Engineer: The target is a caspase family p20 domain-containing protein from Daphnia, possibly just one domain of it: MNFEKFNGNIVGQRIGSEKDVIHLDQLLQQLGYKVIIKSDLTWMEMNDELESFTKSEDHIVADSVIVAVMSHGKSGTHDEGTLIYTKDCKFFSSEDLLRRFNNLNCPLLKGKPKIFFFQFCRGDNIDIGHRVSPIIFQSGRTVTDGNPVPTSPTEIERSYGDMLITYSTLPGYVSYREESEGTWFIKALSLTFMRDAHECHVDRLLQIVDEQIRHWTGTKNGKQTLEIIKRGFNRKFYFNPGLWK

The starting nanobody, numbered sequentially along its chain, is: EVQLVESGGGLVQAGDSLRLSCTASGRLSRRDGIAWFRQAPGKEREFVSVIISIILFTDYADSVRGRFSISADSAKNTVYLQMNSLKPEDTAVYYCAVLIPENYLEYYDPNKLKHWGQGTQVTVSS

Co-folded model of the target and the binder:
């Protein structure tokens, strides 16, 4: 899903976002995915497409799913995650999107890798970096007070599993886009995956993507760091030939 | 072994257009890219443009962005650099080189490119 043009001039046009769409589409086709592209959806249209996609019987025979969302964003509350702008300048919560793919709401994808690429700002902060001296921190002791969860009379599956979620930036921070070449995240992702997807599992690929972005510097000496989140993503996934082990 | 040959250089006036060609002989992998670099007198070789056709990836140096466009014709094994609105600052020898997948992320670094052509002179008079 890509959002370039927005109603009412509340937020600016994302000029160059079509480059991200092209690069990601071609990459995913080379990786053997059936690609569905949706552009400039209203909130209701996005809701309907997500409902239709999560109920699609195509998932019965699919090995995995990739969901990419590219838009403007801003900080939400803790429970909302990041707020994604839709074409009508309404907000779609990134956490609400992820919930639609959990084991309860998307049983057809249970046990299958679900990979999310979120390209949007998550606030207005610019990471200006620091000059660093070696600092040795002595680790503190940590103590956890965990009680066993009460057992149920039947086997119960946890709500989230097999999710790998990548945000293009940290909470509260900007994500860089070039009007001519597209975003840093999709550029680095596309080139890295085309180089290494035949040998590396997706976790390693995303580590390499983040390391590449680490070397780049934007306006006002700004830096960008990926946030990579695993929700029960405990196996290795290889795109070629789509192994989940 | 692949060999690259540049053509289409010449003398033009500021504001004119030129189209450079980079023709490959021998075998290129479908995953190989082609990059254009230029070297002005007394300066280092600098990045101009790149194409990785299999994913339709293109990039440009800031100094040429919006004026230059890169394209490929796989049937002719040729990459084109269309140079519009030429400036005296564009005067240089233009080279093409092969970008192998191992160096995809370093396409702006001339030390990471392979199979350099011999170059074609572009001269833009004021």
């Amino acid at each position: 899903m890509n959002f370039e043009k927005f109603n009412g001039n509340i937020v600016g046009q994302r000029i160059g976002s079509e480059k991200d769409v092209i690069h990601l589409d071609q990459l995913l086709q080379q990786l053997g995915y059936k690609v569905i592209i949706k552009s400039d959806l209203t909130w209701m249209e996005m809701n309907d497409e997500l409902e239709s996609f999560t109920k699609s019987e195509d998932h019965i025979v699919a090995d995995s799913v990739i969901v990419a969302v590219m838009s403007h964003g801003k900080s939400g509350t803790h429970d909302e995650g990041t707020l994604i702008y839709t074409k009508d300048c309404k907000f779609f919560s990134s956490e609400d999107l992820l919930r639609r793919f959990n084991n309860l709401n998307c049983p057809l994808l249970k046990g299958k890798p679900k990979i999310f690429f979120f390209q949007f700002c998550r606030g207005d902060n610019i990471d200006i970096g620091h000059r660093v001296s070696p600092i040795i921190f002595q680790s503190g002791r940590t103590v956890t007070d965990g009680n066993p969860v009460p057992t149920s009379p039947t086997e119960i599956e946890r709500s989230y599993g097999d999710m790998l979620i990548t945000y293009s930036t940290l909470p509260g921070y900007v994500s860089y886009r070039e009007e001519s070449e597209g975003t840093w995240f999709i550029k680095a992702l596309s080139l890295t995956f085309m180089r290494d997807a035949h040998e590396c599992h997706v976790d390693r690929l995303l580590q390499i993507v983040d390391e590449q972005i680490r070397h780049w510097t934007g306006t006002k000496n700004g830096k960008q760091t990926l946030e990579i989140i695993k929700r029960g993503f405990n196996r290795k996934f290889y795109f070629n030939p789509g192994l989940w082990k | 072994e692949v060999q690259l040959v540049e053509s289409g250089g010449g003398l033009v006036q500021a504001g004119d257009s030129l189209r450079l060609s980079c023709t490959a002989s021998g075998r290129l992998s479908r995953r190989d890219g082609i990059a254009w670099f230029r070297q002005a007198p007394g300066k280092e070789r600098e990045f101009v443009s790149v194409i990785i056709s299999i994913i339709l990836f293109t990039d440009y140096a800031d100094s040429v962005r919006g004026r230059f466009s890169i394209s490929a014709d796989s049937a002719k094994n040729t990459v084109y650099l269309q140079m519009n609105s030429l400036k005296p600052e564009d005067t240089a020898v233009y080279y093409c080189a092969v970008l192998i997948p191992e160096n995809y992320l370093e396409y702006y670094d001339p030390n990471k490119l392979k199979h350099w052509g011999q170059g074609t002179q572009v001269t833009v008079s004021s």

Analyst: All structures and binding effects here are computed predictions, not laboratory measurements.

Engineer: What does p.Arg31Gly + p.Leu56Arg + p.Leu105Asp do to the nanobody?

Analyst: It is predicted to bind far worse. In the template, our running best, Arg31 hydrogen-bonds to the target's backbone at Met194 and Arg195, Leu56 rests on target Ile22 and Gln26, and Leu105 meets target Leu191 and Gln212. Glycine cannot supply those side-chain bonds, and both leucines become charged. The variant has no reliable pose, so the causes remain inferences.

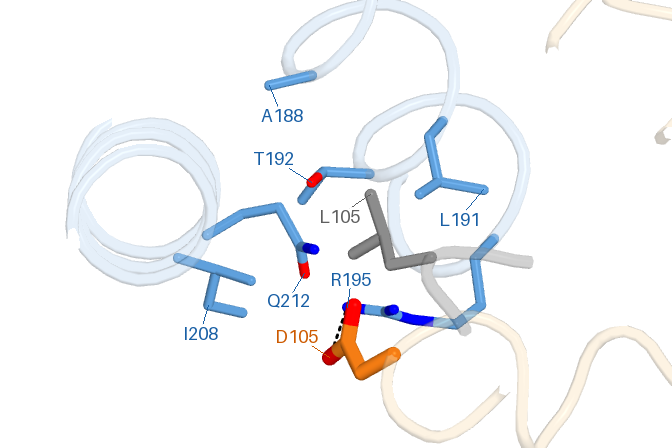
p.Leu105Asp near target Leu191 and Gln212, with the old side chain gray, the new one orange and target residues blue. Here and below, any dashes link polar atoms that lie close in one sampled model; some don't hold up in repeat predictions, and the text doesn't count them.

Engineer: And p.Arg31Tyr + p.Phe57Leu + p.Leu105Ile?

Analyst: A large predicted loss, without a dependable binding mode. Binder Phe57 in CDR2 lies against target His23, Lys187 and Leu191, which leucine may cover less well. Arg31's bonding group also disappears, so no single edit can be blamed.

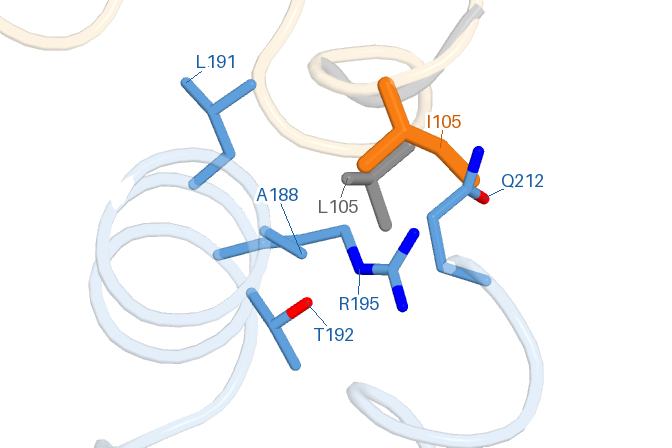
p.Leu105Ile near target Leu191 and Gln212, overlaid on the template's pose.

Engineer: What about p.Pro101Arg alone?

Analyst: Predicted affinity is lower, and the pose becomes uncertain. Pro101 in CDR3 sits against the target's Arg195. Arginine there may repel that positive charge, and losing proline may loosen the loop.

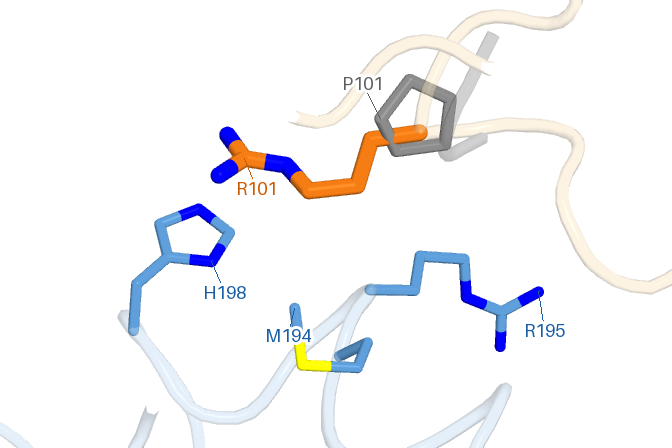
p.Pro101Arg beside target Met194, Arg195 and His198.

Engineer: How does p.Leu105Ile + p.Tyr107Arg fare?

Analyst: It is computed to be strongly unfavorable, with no clear docking. Binder Tyr107 touches and hydrogen-bonds to target Lys187, so arginine could bring like charges together. Isoleucine's branching near the backbone may also fit poorly against target Leu191.

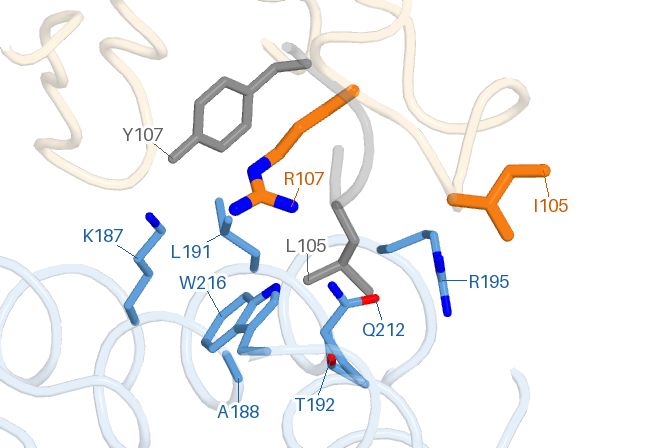
p.Leu105Ile + p.Tyr107Arg near target Lys187 and Leu191, overlaid on the template's pose.

Engineer: Next is p.Tyr107Phe + p.Asp109Asn.

Analyst: The pair is predicted to bind worse and yields no trustworthy pose. Phenylalanine lacks the hydroxyl for bonding to target Lys187. Binder Asp109 has no lasting target contact, but neutralizing it could affect CDR3's shape.

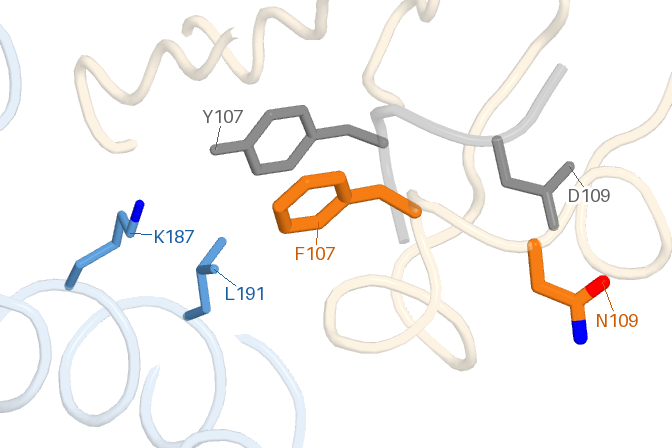
p.Tyr107Phe + p.Asp109Asn with target Lys187 and Leu191.

Engineer: What happens with p.Leu56Pro + p.Phe57Glu + p.Leu105Phe?

Analyst: Predicted affinity is much lower, and placement is unresolved. Proline may distort CDR2 where it meets target Ile22, while glutamate replaces a packing ring with a charge. Those edits obscure what phenylalanine contributes at 105.

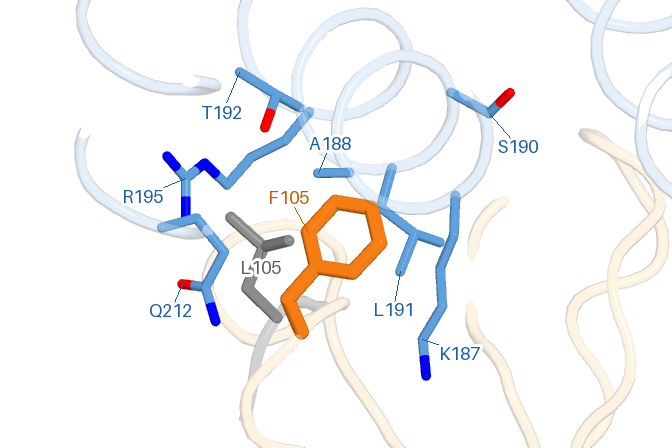
p.Leu105Phe near target Ala188, Leu191 and Gln212, overlaid on the template's pose.

Engineer: And p.Leu105Phe by itself?

Analyst: A predicted gain, making this the new template. Phe105 keeps leucine's contacts with target Leu191 and Gln212 and also reaches Ala188 and Trp216. The broader ring probably fills this largely nonpolar patch better, although binder Tyr107 stops packing against target Lys187. The previous round's loss therefore points toward its CDR2 edits.

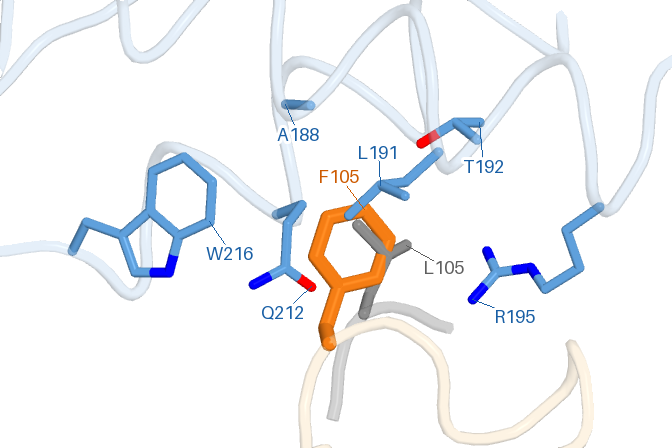
p.Leu105Phe among target Ala188, Leu191, Gln212 and Trp216.

Engineer: What does p.Pro101Arg + p.Tyr104Phe do?

Analyst: It is predicted to destabilize the complex greatly, leaving no settled pose. Binder Tyr104 lies across target Leu191, Met194 and Arg195, and phenylalanine keeps its ring but drops the hydroxyl. Since p.Pro101Arg is already computed to be unfavorable alone, the hydroxyl's importance stays unclear.

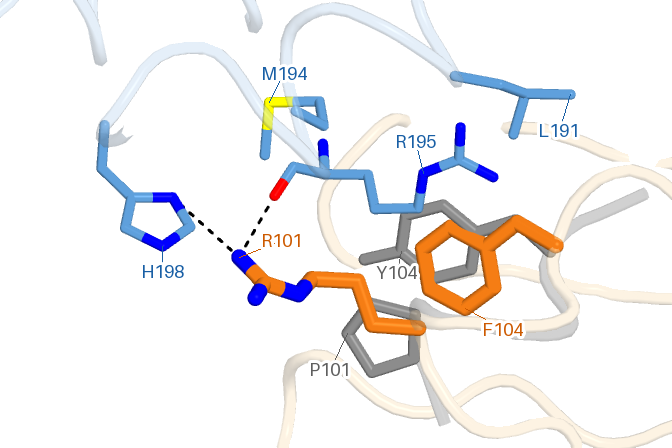
p.Pro101Arg + p.Tyr104Phe beside target Leu191, Met194 and Arg195.

Engineer: How about p.Arg31Asn + p.Glu102Pro?

Analyst: This is predicted to bind far worse, with its orientation in doubt. Asparagine may be too short to reproduce the hydrogen bonds from Arg31 in CDR1 to the target's backbone, or its packing against Met194. Binder Glu102 only grazes target Arg195, but proline could bend CDR3.

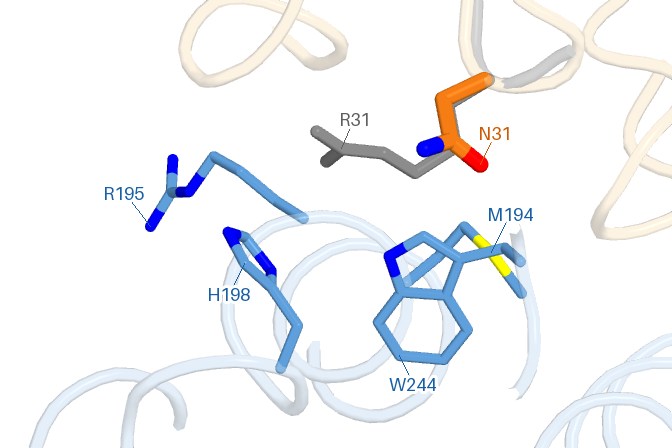
p.Arg31Asn near target Met194 and Arg195, overlaid on the template's pose.

Engineer: Then p.Ile54Thr + p.Glu102Asp + p.Phe105Ile?

Analyst: A large predicted loss, with no convincing complex. Threonine offers less nonpolar surface where binder Ile54 meets target Gln30 and Met194. Aspartate shortens a marginal contact, and isoleucine gives up the ring that reaches target Trp216. Reduced packing is a plausible explanation.

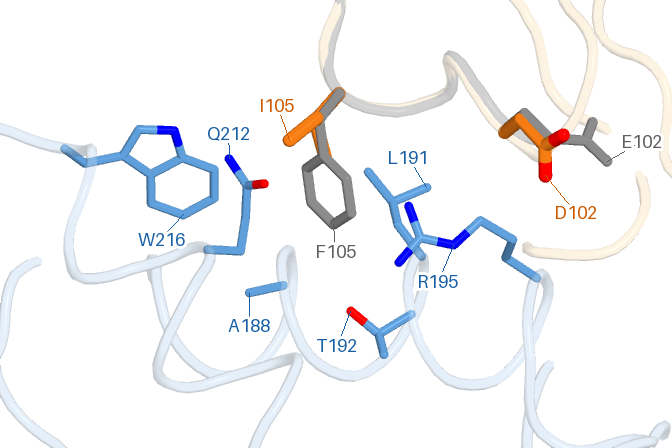
p.Glu102Asp + p.Phe105Ile near target Leu191, Arg195 and Trp216, overlaid on the template's pose.

Engineer: What about p.Tyr104Trp?

Analyst: That single edit is computed to be strongly unfavorable, and no pose is well supported. Tyrosine's place against target Leu191, Met194 and Arg195 may not accommodate tryptophan's wider double ring. Being aromatic is apparently not enough here.

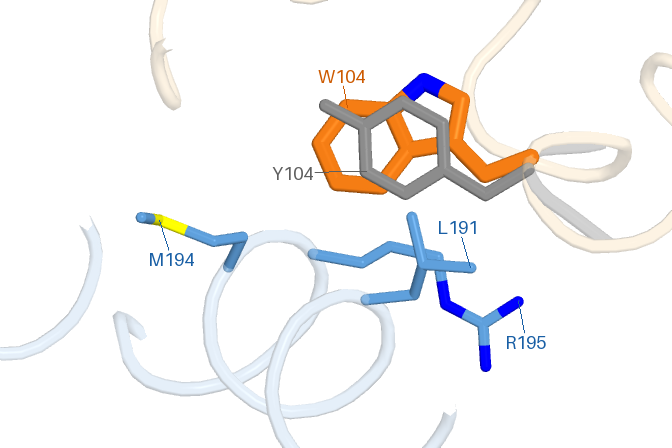
p.Tyr104Trp beside target Leu191, Met194 and Arg195.

Engineer: How does p.Ile34Met + p.Ser53Pro + p.Asp59Gly compare?

Analyst: It is predicted to stabilize the complex, and all three edits enter the template. Binder Asp59 presses against the similarly negative target Glu181, whereas glycine only brushes it, probably easing repulsion. Positions 34 and 53 make no steady target contact before or after. They might shape the loops, so the credit cannot be divided.

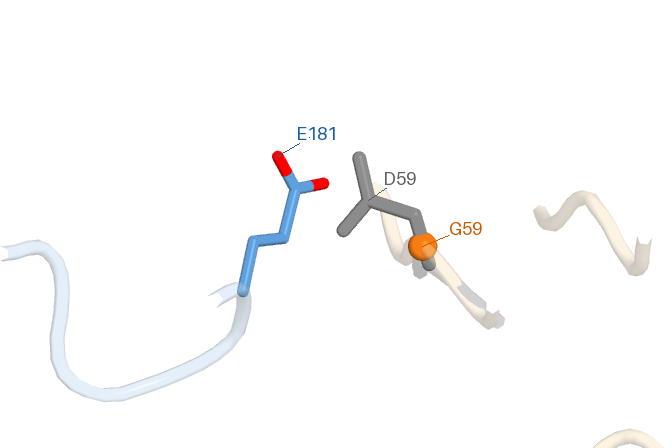
p.Asp59Gly next to target Glu181.

Engineer: And p.Leu56Arg + p.Gly59Pro?

Analyst: Predicted affinity falls sharply, and the docking is unreliable. Arginine puts a charge where binder Leu56 covers target Ile22 and Gln26. Proline at 59 restricts a backbone that glycine leaves flexible. Either could disrupt CDR2.

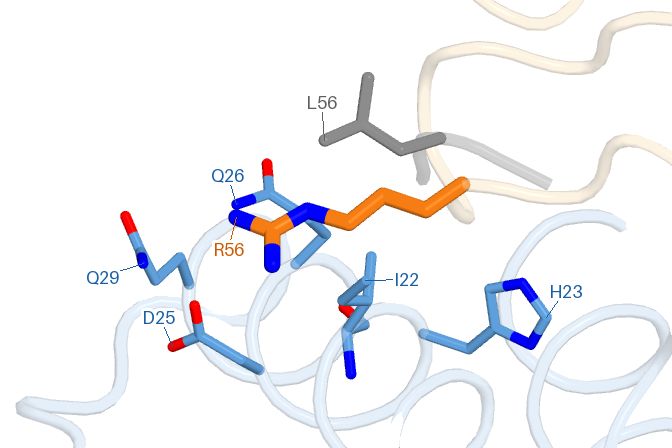
p.Leu56Arg near target Ile22 and Gln26, overlaid on the template's pose.

Engineer: What comes of p.Ile55Leu + p.Leu113Tyr?

Analyst: The pair is predicted to bind better and is carried forward. Binder Ile55 touches target Gln26, Leu27, Ser190 and Met194, and leucine trades Gln26 for Leu191. That more nonpolar setting may suit it. Position 113 has no steady target contact with either residue, though an indirect contribution remains possible.

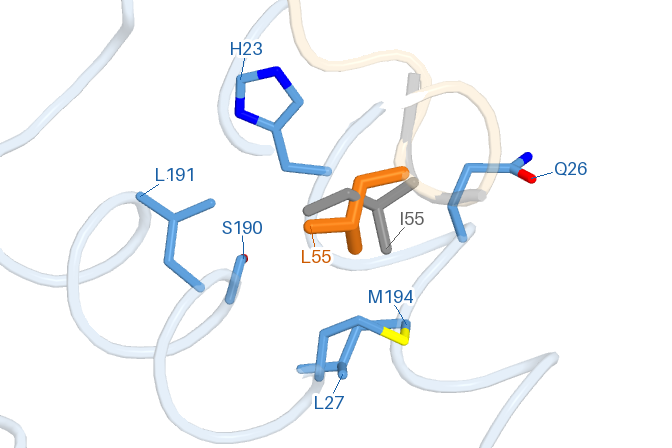
p.Ile55Leu among target Gln26, Leu27, Ser190, Leu191 and Met194.

Engineer: What about p.Leu55Asn?

Analyst: It is computed to be highly unfavorable, with no secure pose. Asparagine is close to leucine in size, but its amide would probably lack enough hydrogen-bond partners among target Leu27, Leu191 and Met194.

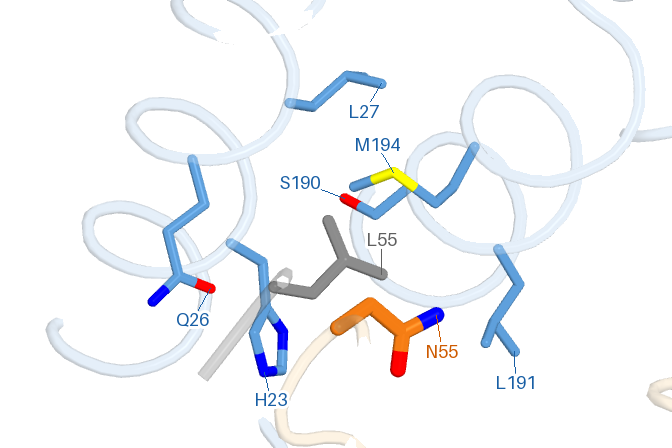
p.Leu55Asn among target Leu27, Ser190, Leu191 and Met194.

Engineer: And p.Phe57Trp + p.Tyr104Arg + p.Tyr107Met?

Analyst: It is predicted to bind much worse, and its position is undetermined. Tryptophan may crowd target His23 and Lys187, and arginine brings positive charge toward target Arg195. Methionine cannot reproduce the hydrogen bond that binder Tyr107 now makes with target Glu181. Their effects cannot be separated.

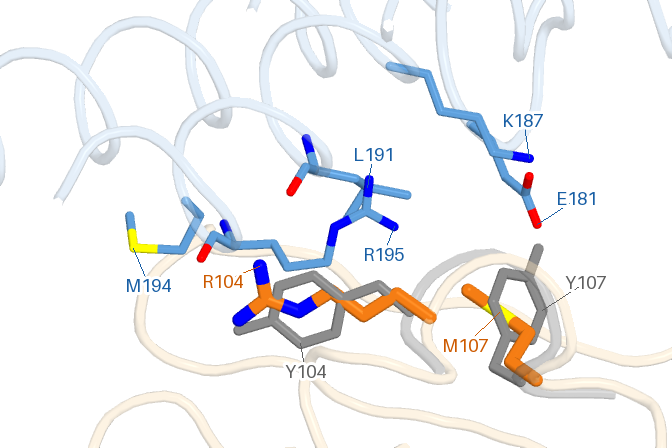
p.Tyr104Arg + p.Tyr107Met near target Glu181, Leu191 and Arg195, overlaid on the template's pose.

Engineer: Which design is best overall?

Analyst: The template carrying p.Ile34Met + p.Ser53Pro + p.Ile55Leu + p.Asp59Gly + p.Leu105Phe + p.Leu113Tyr. It is predicted to bind far better than the start, with a confidently modelled interface. Its sequence is: EVQLVESGGGLVQAGDSLRLSCTASGRLSRRDGMAWFRQAPGKEREFVSVIIPILLFTGYADSVRGRFSISADSAKNTVYLQMNSLKPEDTAVYYCAVLIPENYFEYYDPNKYKHWGQGTQVTVSS

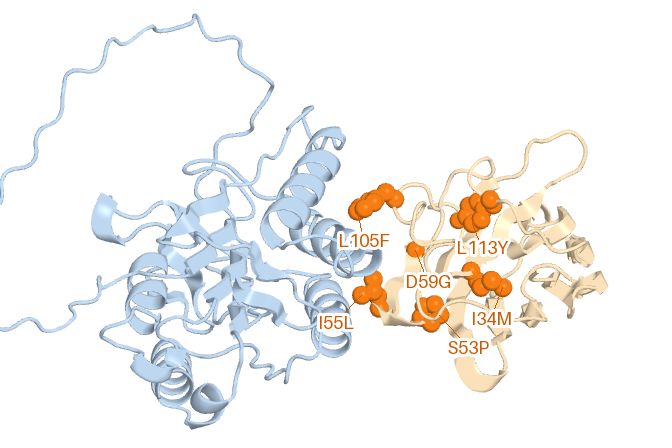
The whole final complex, with the target pale blue, the binder pale orange and side chains differing from the start as orange spheres.

Engineer: What does this target want from a binder?

Analyst: The predictions favor close nonpolar packing on the helical surface around target Leu191 and Met194. On the binder, that means leucine at 55, tyrosine at 104 and phenylalanine at 105 reaching target Trp216, with Pro101 against target Arg195. Single edits support these choices, although leucine's edge over isoleucine at 55 is not isolated.

Evidence from combined edits favors keeping binder Ile54, Leu56 and Phe57 for packing, Arg31 for bonding to the target's backbone, and Tyr107 for bonding to target Glu181. Glycine at 59 appears to suit that acidic neighbor too. The predictions argue against a polar amide at 55, tryptophan's bulk at 104 and arginine at 101, and more tentatively against charges on the packing surface or prolines at 56, 59 and 102.